Student: The target is a universal stress protein from Pseudomonadota.

Target sequence: MYQLIIAALDGSSNSDKALREAIRIAKFSKASLTLFHIASLRDLAVEGVGLLGTHELHDQAFRDGNRVLEQARKQAVEAGVEQVQIHMAESWDGGADMAELLVRYADSHNADLVVLGTHGRSGIAHLLLGSFAQNLLRRANCPVMVLRSEQSEFGQAE

Starting minibinder: MKFIVEKTPEGDAVATFIPKGETDETQVIFSPPFSLEFIRGELQYVAAENDSTLDEAALDPLLQ

The two are predicted to dock like this:
């Protein structure tokens, strides 16, 4: 019996699978659905630049995240989810920081379920999502549902 | 479609299957607390999406 579900999205194919499942569960439960995206700003923090020196990169990360969230919101509304919210957070560190941001959000809003997908093993994205998913499974105070595909799926996405 | 369902030492439920038309495994991991009815419903949906049905015996490892 869920009242609030959070779907963590990064625009990947695994994230799309997680979105579909979150939408389905939200419909059946008549739950609110929050579409959650974390803009990763780690490269800006590593460079140590001021806001003016990285303004375009920050704006691009924000626009890209908003496109992911708005496309997902449209999909959720068209599928019949009655209450859909979007939320974007910023992370200056890796997956543990990203998981903490989501856990704090979930706790403060009394979320009943967090849904996410993981990337395959190839590339840096797998490592970040591995740490993110593991930290969520360990730290969350509500159930977490992770959809994981084997790493060869990354090589099959043409 | 065949689901392999197991419970980890940490208490997570893990369902493993190969979607129709694919060669690689997909896993769905459910952290506690979860209900058997929620997991059954999720796997029944996945089976239907893959033109199959869920064998109820696959859930036996979750009965504790």
């Amino acid at each position: 019996m869920y009242q609030l579900i959070i779907a963590a999205l990064d625009g990947s194919s695994n994230s799309d699978k997680a979105l579909r499942e979150a939408i389905r569960i939200a419909k059946f439960s008549k739950a609110s659905l929050t579409l959650f995206h974390i803009a990763s700003l780690r490269d800006l923090a590593v460079e140590g630049v001021g806001l003016l020196g990285t303004h375009e990169l920050h704006d691009q990360a924000f626009r890209d995240g908003n496109r992911v969230l708005e496309q997902a919101r449209k999909q959720a509304v068209e599928a019949g989810v009655e209450q859909v919210q979007i939320h974007m957070a910023e992370s200056w560190d890796g997956g543990a920081d990203m998981a903490e941001l989501l856990v704090r959000y979930a706790d403060s809003h009394n979320a009943d379920l967090v849904v996410l997908g993981t990337h395959g093993r190839s590339g840096i994205a797998h490592l970040l999502l591995g740490s993110f998913a593991q930290n969520l499974l360990r730290r969350a105070n509500c159930p977490v549902m992770v959809l994981r595909s084997e790493q060869s799926e990354f090589g099959q996405a043409e | 479609m065949k689901f392999i369902v197991e419970k980890t030492p940490e208490g997570d439920a893990v369902a493993t299957f190969i979607p129709k038309g694919e060669t690689d495994e997909t896993q769905v991991i459910f952290s506690p607390p979860f209900s058997l009815e929620f997991i059954r419903g999720e796997l029944q949906y996945v089976a239907a999406e893959n033109d199959s049905t869920l064998d109820e015996a696959a859930l036996d490892p979750l009965l504790q």

All structures and binding effects here are computed predictions, not laboratory measurements. What does Q27A+S31M+Y45D do to the binder?

Tutor: It underperforms badly in silico, with no reliable binding pose. In the starting baseline, binder Gln27 hydrogen-bonds to target Arg148, Ser31 to the backbone of target Val144, and Tyr45 rests against target Glu21 and Arg24. All three change together, so none can be singled out.

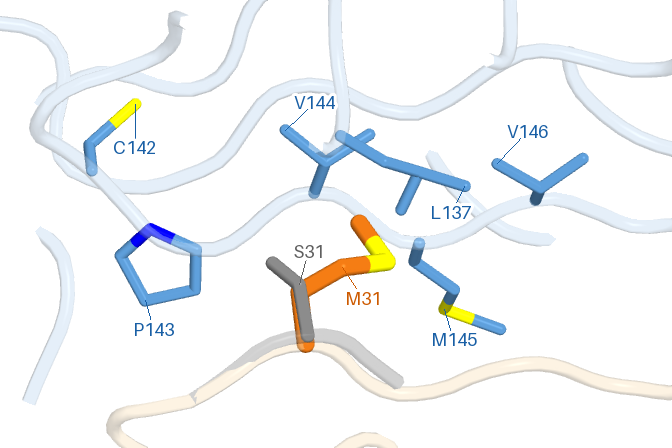
S31M overlaid on the baseline pose, with the old side chain gray, the new one orange, and target residues including Leu137 and Val144 blue. The close-ups each come from a single predicted structure, whose polar contacts are dashed; a bond that most other predictions lack is treated as absent in the text.

Student: What about E25R+I29M+F38L?

Tutor: It comes out far behind in the prediction, and its placement is uncertain. Binder Ile29 normally meets target Leu137 and Val146, while binder Phe38 covers target Tyr2, Ile25 and Met145. Both replacements remain hydrophobic, so shape may matter, though the new arginine could also contribute.

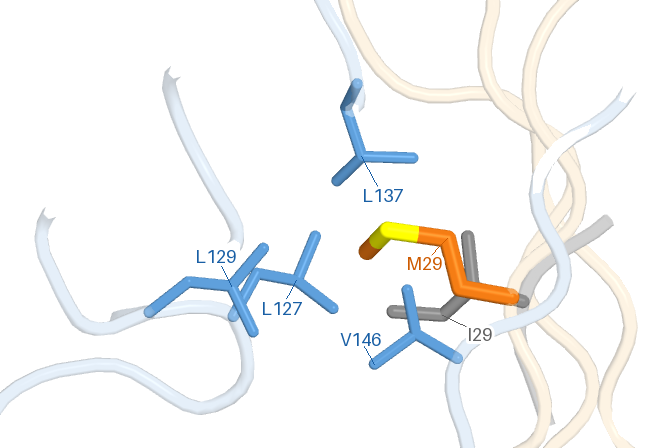
I29M near target Leu127, Leu129, Leu137 and Val146.

Student: And E25P alone?

Tutor: It is predicted to boost binding and becomes the baseline. In a binder loop, Glu25 places a negative charge near target Glu150. Proline keeps the backbone hydrogen bond to that residue and packs against it, probably relieving the repulsion.

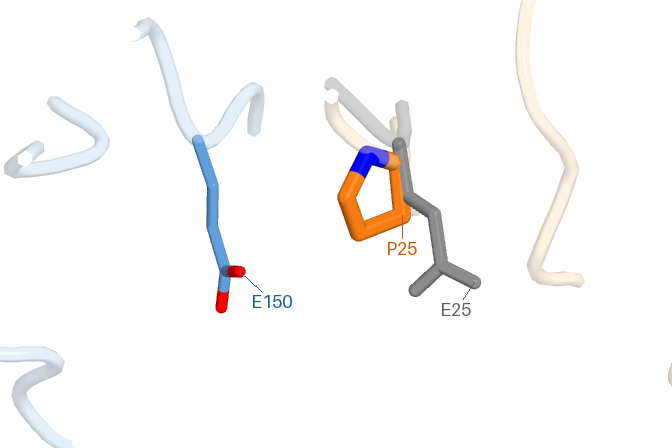
E25P beside target Glu150.

Student: How does V28N fare?

Tutor: It underperforms in silico. Val28, on the binder's third strand, leans on target Met145, whereas asparagine only grazes that area. Binder Pro25 also loses its bond to target Glu150. A polar amide seems ill suited to this greasy surface.

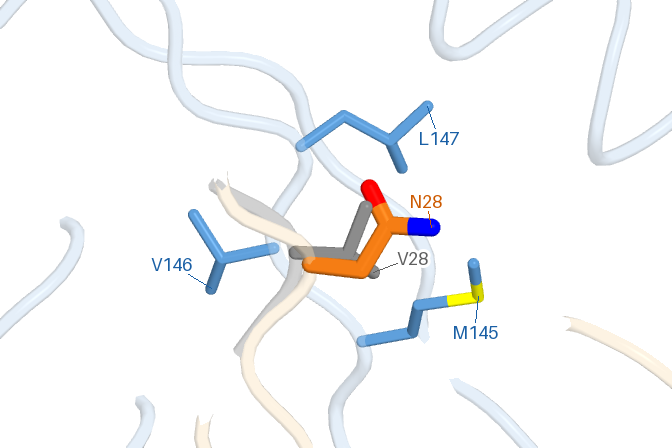
V28N near target Met145, Val146 and Leu147.

Student: What happens with D24K+V28L+P33L?

Tutor: This variant comes out far ahead in the prediction and is the new baseline. Binder Lys24 keeps contact with target Glu150 and adds a hydrogen bond from its backbone to target Gln151. Leu28 meets target Leu147 instead of Met145. In a binder loop, Leu33 settles against target Asn141, Cys142 and Pro143, which proline only brushes. Fuller packing plausibly helps, but no swap is isolated.

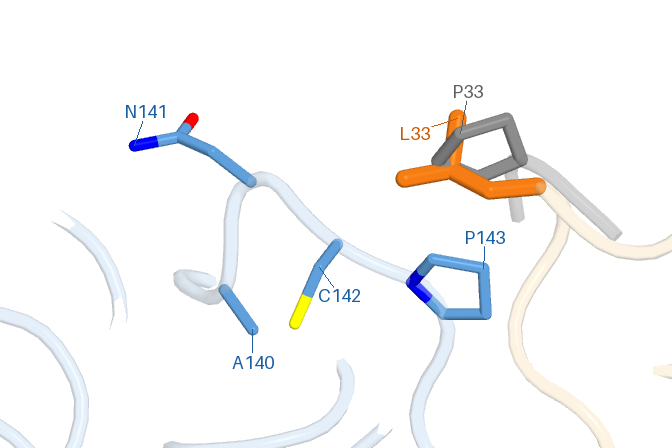
P33L beside target Asn141, Cys142 and Pro143.

Student: And Q27E+F34A+D60N?

Tutor: It outperforms the baseline in silico, so all three swaps carry forward. Binder Glu27 retains the backbone bond to target Arg148 and adds a salt bridge, pairing opposite charges. Ala34 gives up phenylalanine's packing on target Leu113 and Pro143 through Met145, while binder Phe38 picks up target Ile25 and Leu113. Position 60, on the binder's second helix, makes no lasting contact either way. The salt bridge is a plausible contributor, but the credit cannot be divided.

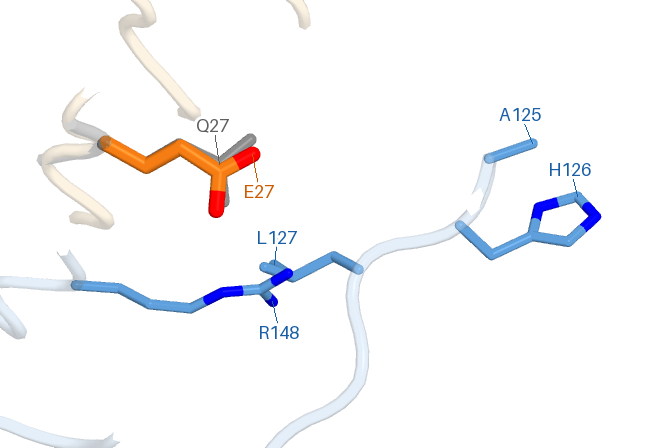
Q27E near target Leu127 and Arg148.

Student: What does I29A+S31M+E42Q do?

Tutor: It is predicted to diminish binding sharply, leaving no trustworthy pose. In the baseline, binder Ile29 nestles among target Leu127, Leu129, Leu137 and Val146, a space alanine probably cannot fill. Glutamine also removes the charge behind binder Glu42's salt bridge to target Arg24, and Met31 lacks serine's hydroxyl.

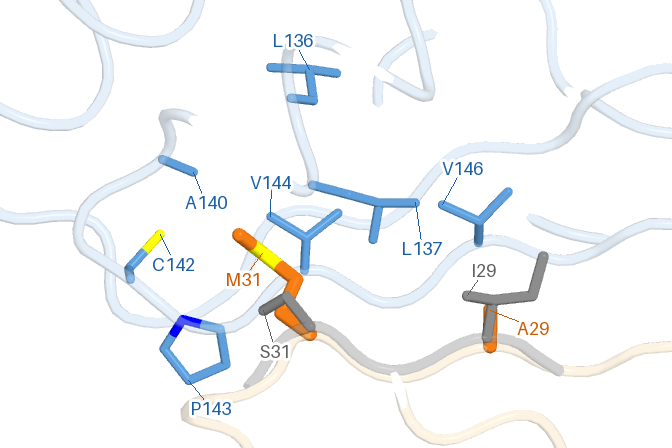
S31M and I29A overlaid on the baseline pose near target Leu137, Val144 and Val146.

Student: How about K24E+S31N+L33A?

Tutor: It comes out about level in the prediction, so the baseline stays. Binder Glu24 loses the bond to target Gln151, and Ala33 keeps target Cys142 and Pro143 but loses Asn141. Binder Asn31 hydrogen-bonds to the backbones of target Cys142 and Val144, which may offset those losses.

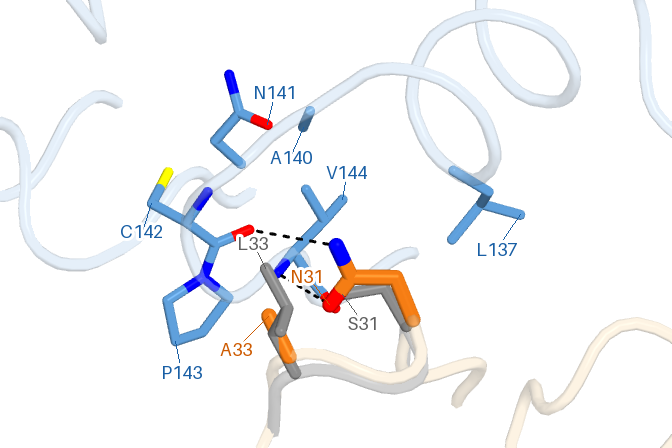
S31N and L33A near target Cys142, Pro143 and Val144.

Student: And A34W by itself?

Tutor: It underperforms heavily in silico. Ala34, in a binder loop, hardly reaches target Pro143. Tryptophan contacts target Leu113, Pro143, Val144 and Met145 and adds a hydrogen bond, while binder Glu42 loses contact with target Ile25. These contacts do not explain so large a drop, though bulk here might disturb neighboring packing.

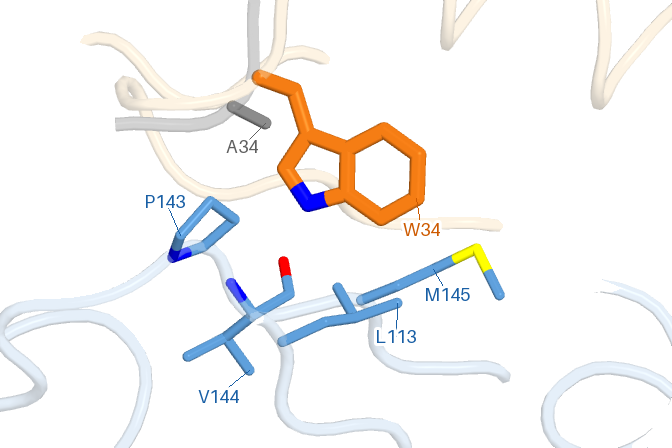
A34W beside target Leu113, Pro143, Val144 and Met145.

Student: What comes of E10Q+E27Y+S31V?

Tutor: The prediction puts it far behind, without a convincing complex. Binder Glu10 ordinarily lies against target Arg138 and Glu27 pairs with target Arg148, and both charges disappear. Valine also cannot supply Ser31's side-chain hydrogen bond. Any of these could matter.

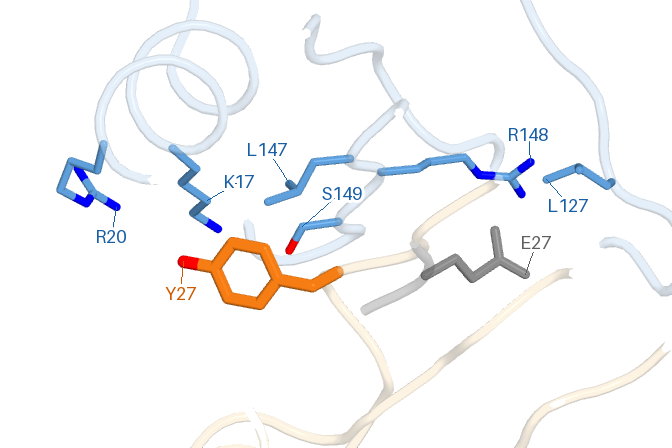
E27Y overlaid on the baseline pose near target Leu127, Leu147 and Arg148.

Student: And E10F+F30A+P32A?

Tutor: Predicted binding is greatly diminished, and the pose is unresolved. Binder Phe30 loses the ring that covers target Met145, and Glu10 loses its charge beside target Arg138. Binder Pro32 scarcely contacts the target, but its rigidity may support the loop.

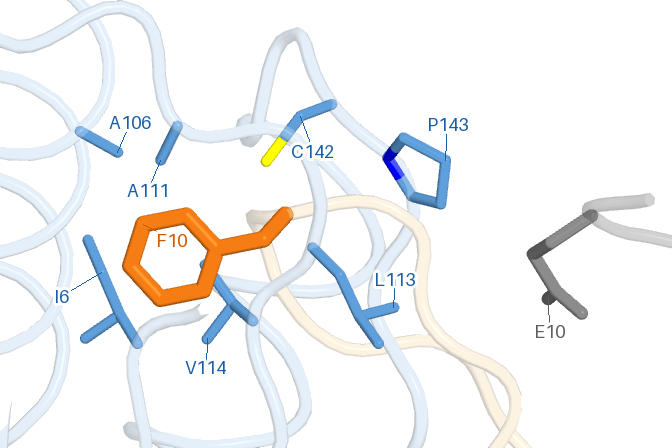
E10F overlaid on the baseline pose, with target Ile6, Leu113 and Pro143 among the residues drawn.

Student: What about D12Q+S31F+A34W?

Tutor: It underperforms severely in silico, with no dependable pose. It removes binder Asp12's salt bridge to target Arg138 and puts a large ring where Ser31 bonds to target Val144. Since A34W is already damaging alone, this says little about the other swaps.

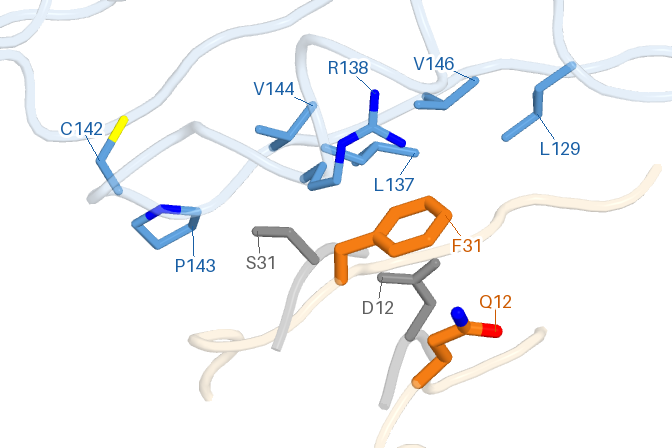
S31F and D12Q near target Leu137, Arg138 and Val144.

Student: How does D12Y do alone?

Tutor: It comes out behind in the prediction. On the binder's second strand, tyrosine trades the salt bridge with target Arg138 for packing on target Leu137. Binder Glu10 and Ser31 also lose their respective contacts with those residues. Charge pairing appears more useful here than an aromatic ring.

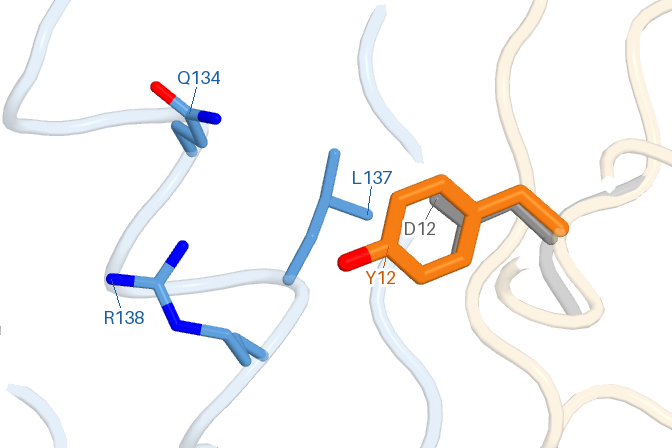
D12Y near target Gln134, Leu137 and Arg138.

Student: And E22M+S31R+P32A?

Tutor: It is expected to diminish binding greatly, and no clear pose emerges. In the baseline, binder loop residue Glu22 touches target Gln151, and Ser31 sits close against target Val144. Arginine may be too long for that spot, while losing Pro32 may loosen the binder's loop.

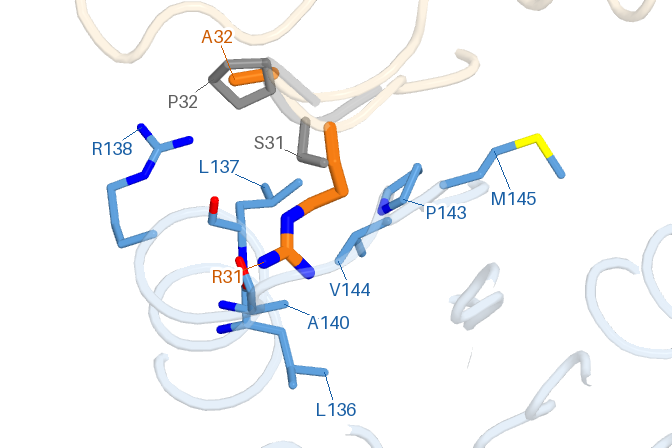
S31R and P32A overlaid on the baseline pose near target Leu137, Arg138 and Val144.

Student: What does K24Y+I29L+S31V give?

Tutor: It falls far behind in the prediction and cannot be placed reliably. Leucine branches differently from binder Ile29 and may fit the target's leucine cluster less well. However, Ser31's hydroxyl is also gone, and Lys24, beside target Glu150 and Gln151, changes too.

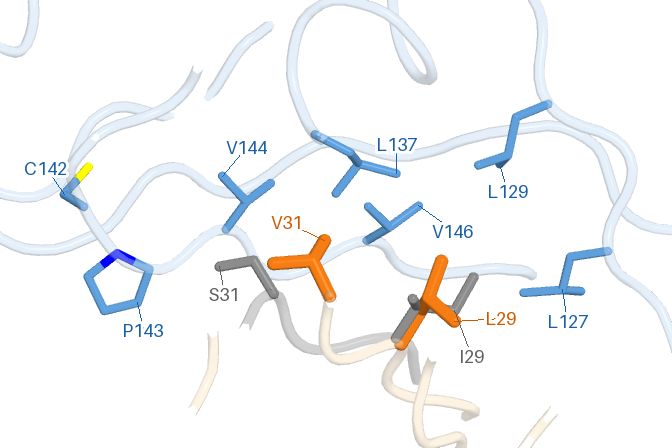
I29L and S31V near target Leu129, Leu137, Val144 and Val146.

Student: And T26I?

Tutor: It performs about the same in silico and is not kept. Thr26, on the binder's third strand, skims target Leu147 through Ser149. Isoleucine packs against target Leu147, but that brings no evident advantage.

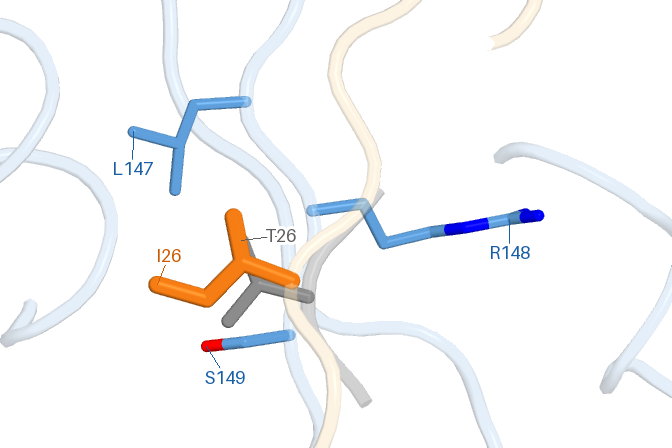
T26I beside target Leu147, Arg148 and Ser149.

Student: Which design is best overall?

Tutor: The one carrying D24K+E25P+Q27E+V28L+P33L+F34A+D60N, which far outperforms the start in silico and has a confidently predicted interface.

Final sequence: MKFIVEKTPEGDAVATFIPKGETKPTELIFSPLASLEFIRGELQYVAAENDSTLDEAALNPLLQ

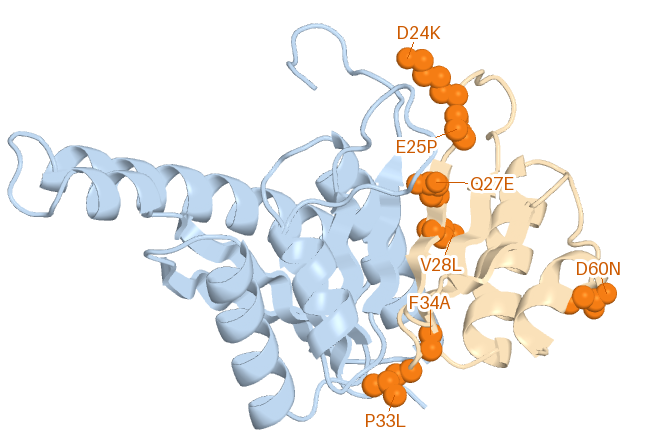
The whole final complex, with the target pale blue, the binder pale orange, and side chains that differ from the start as orange spheres.

Student: So what does this target want from a binder?

Tutor: The predictions favor backbone pairing of binder positions 27, 29 and 31 with target Arg148, Val146 and Val144. Hydrophobic binder side chains surround that pairing: Leu28 on target Leu147, Ile29 in the target's leucine cluster, Phe30 and Phe38 on target Met145, and Leu33 by target Pro143. Acidic binder residues at 12, 27 and 42 pair with target Arg138, Arg148 and Arg24, while proline is preferred to glutamate at 25, beside target Glu150.

At binder position 31, they favor a small hydrogen-bonding side chain, serine or asparagine. Every variant with another residue there falls far behind, although always alongside other swaps. The clearest things to avoid in the binder, judging from single swaps, are polar asparagine at 28, bulky tryptophan at 34, and tyrosine in place of the acid at 12.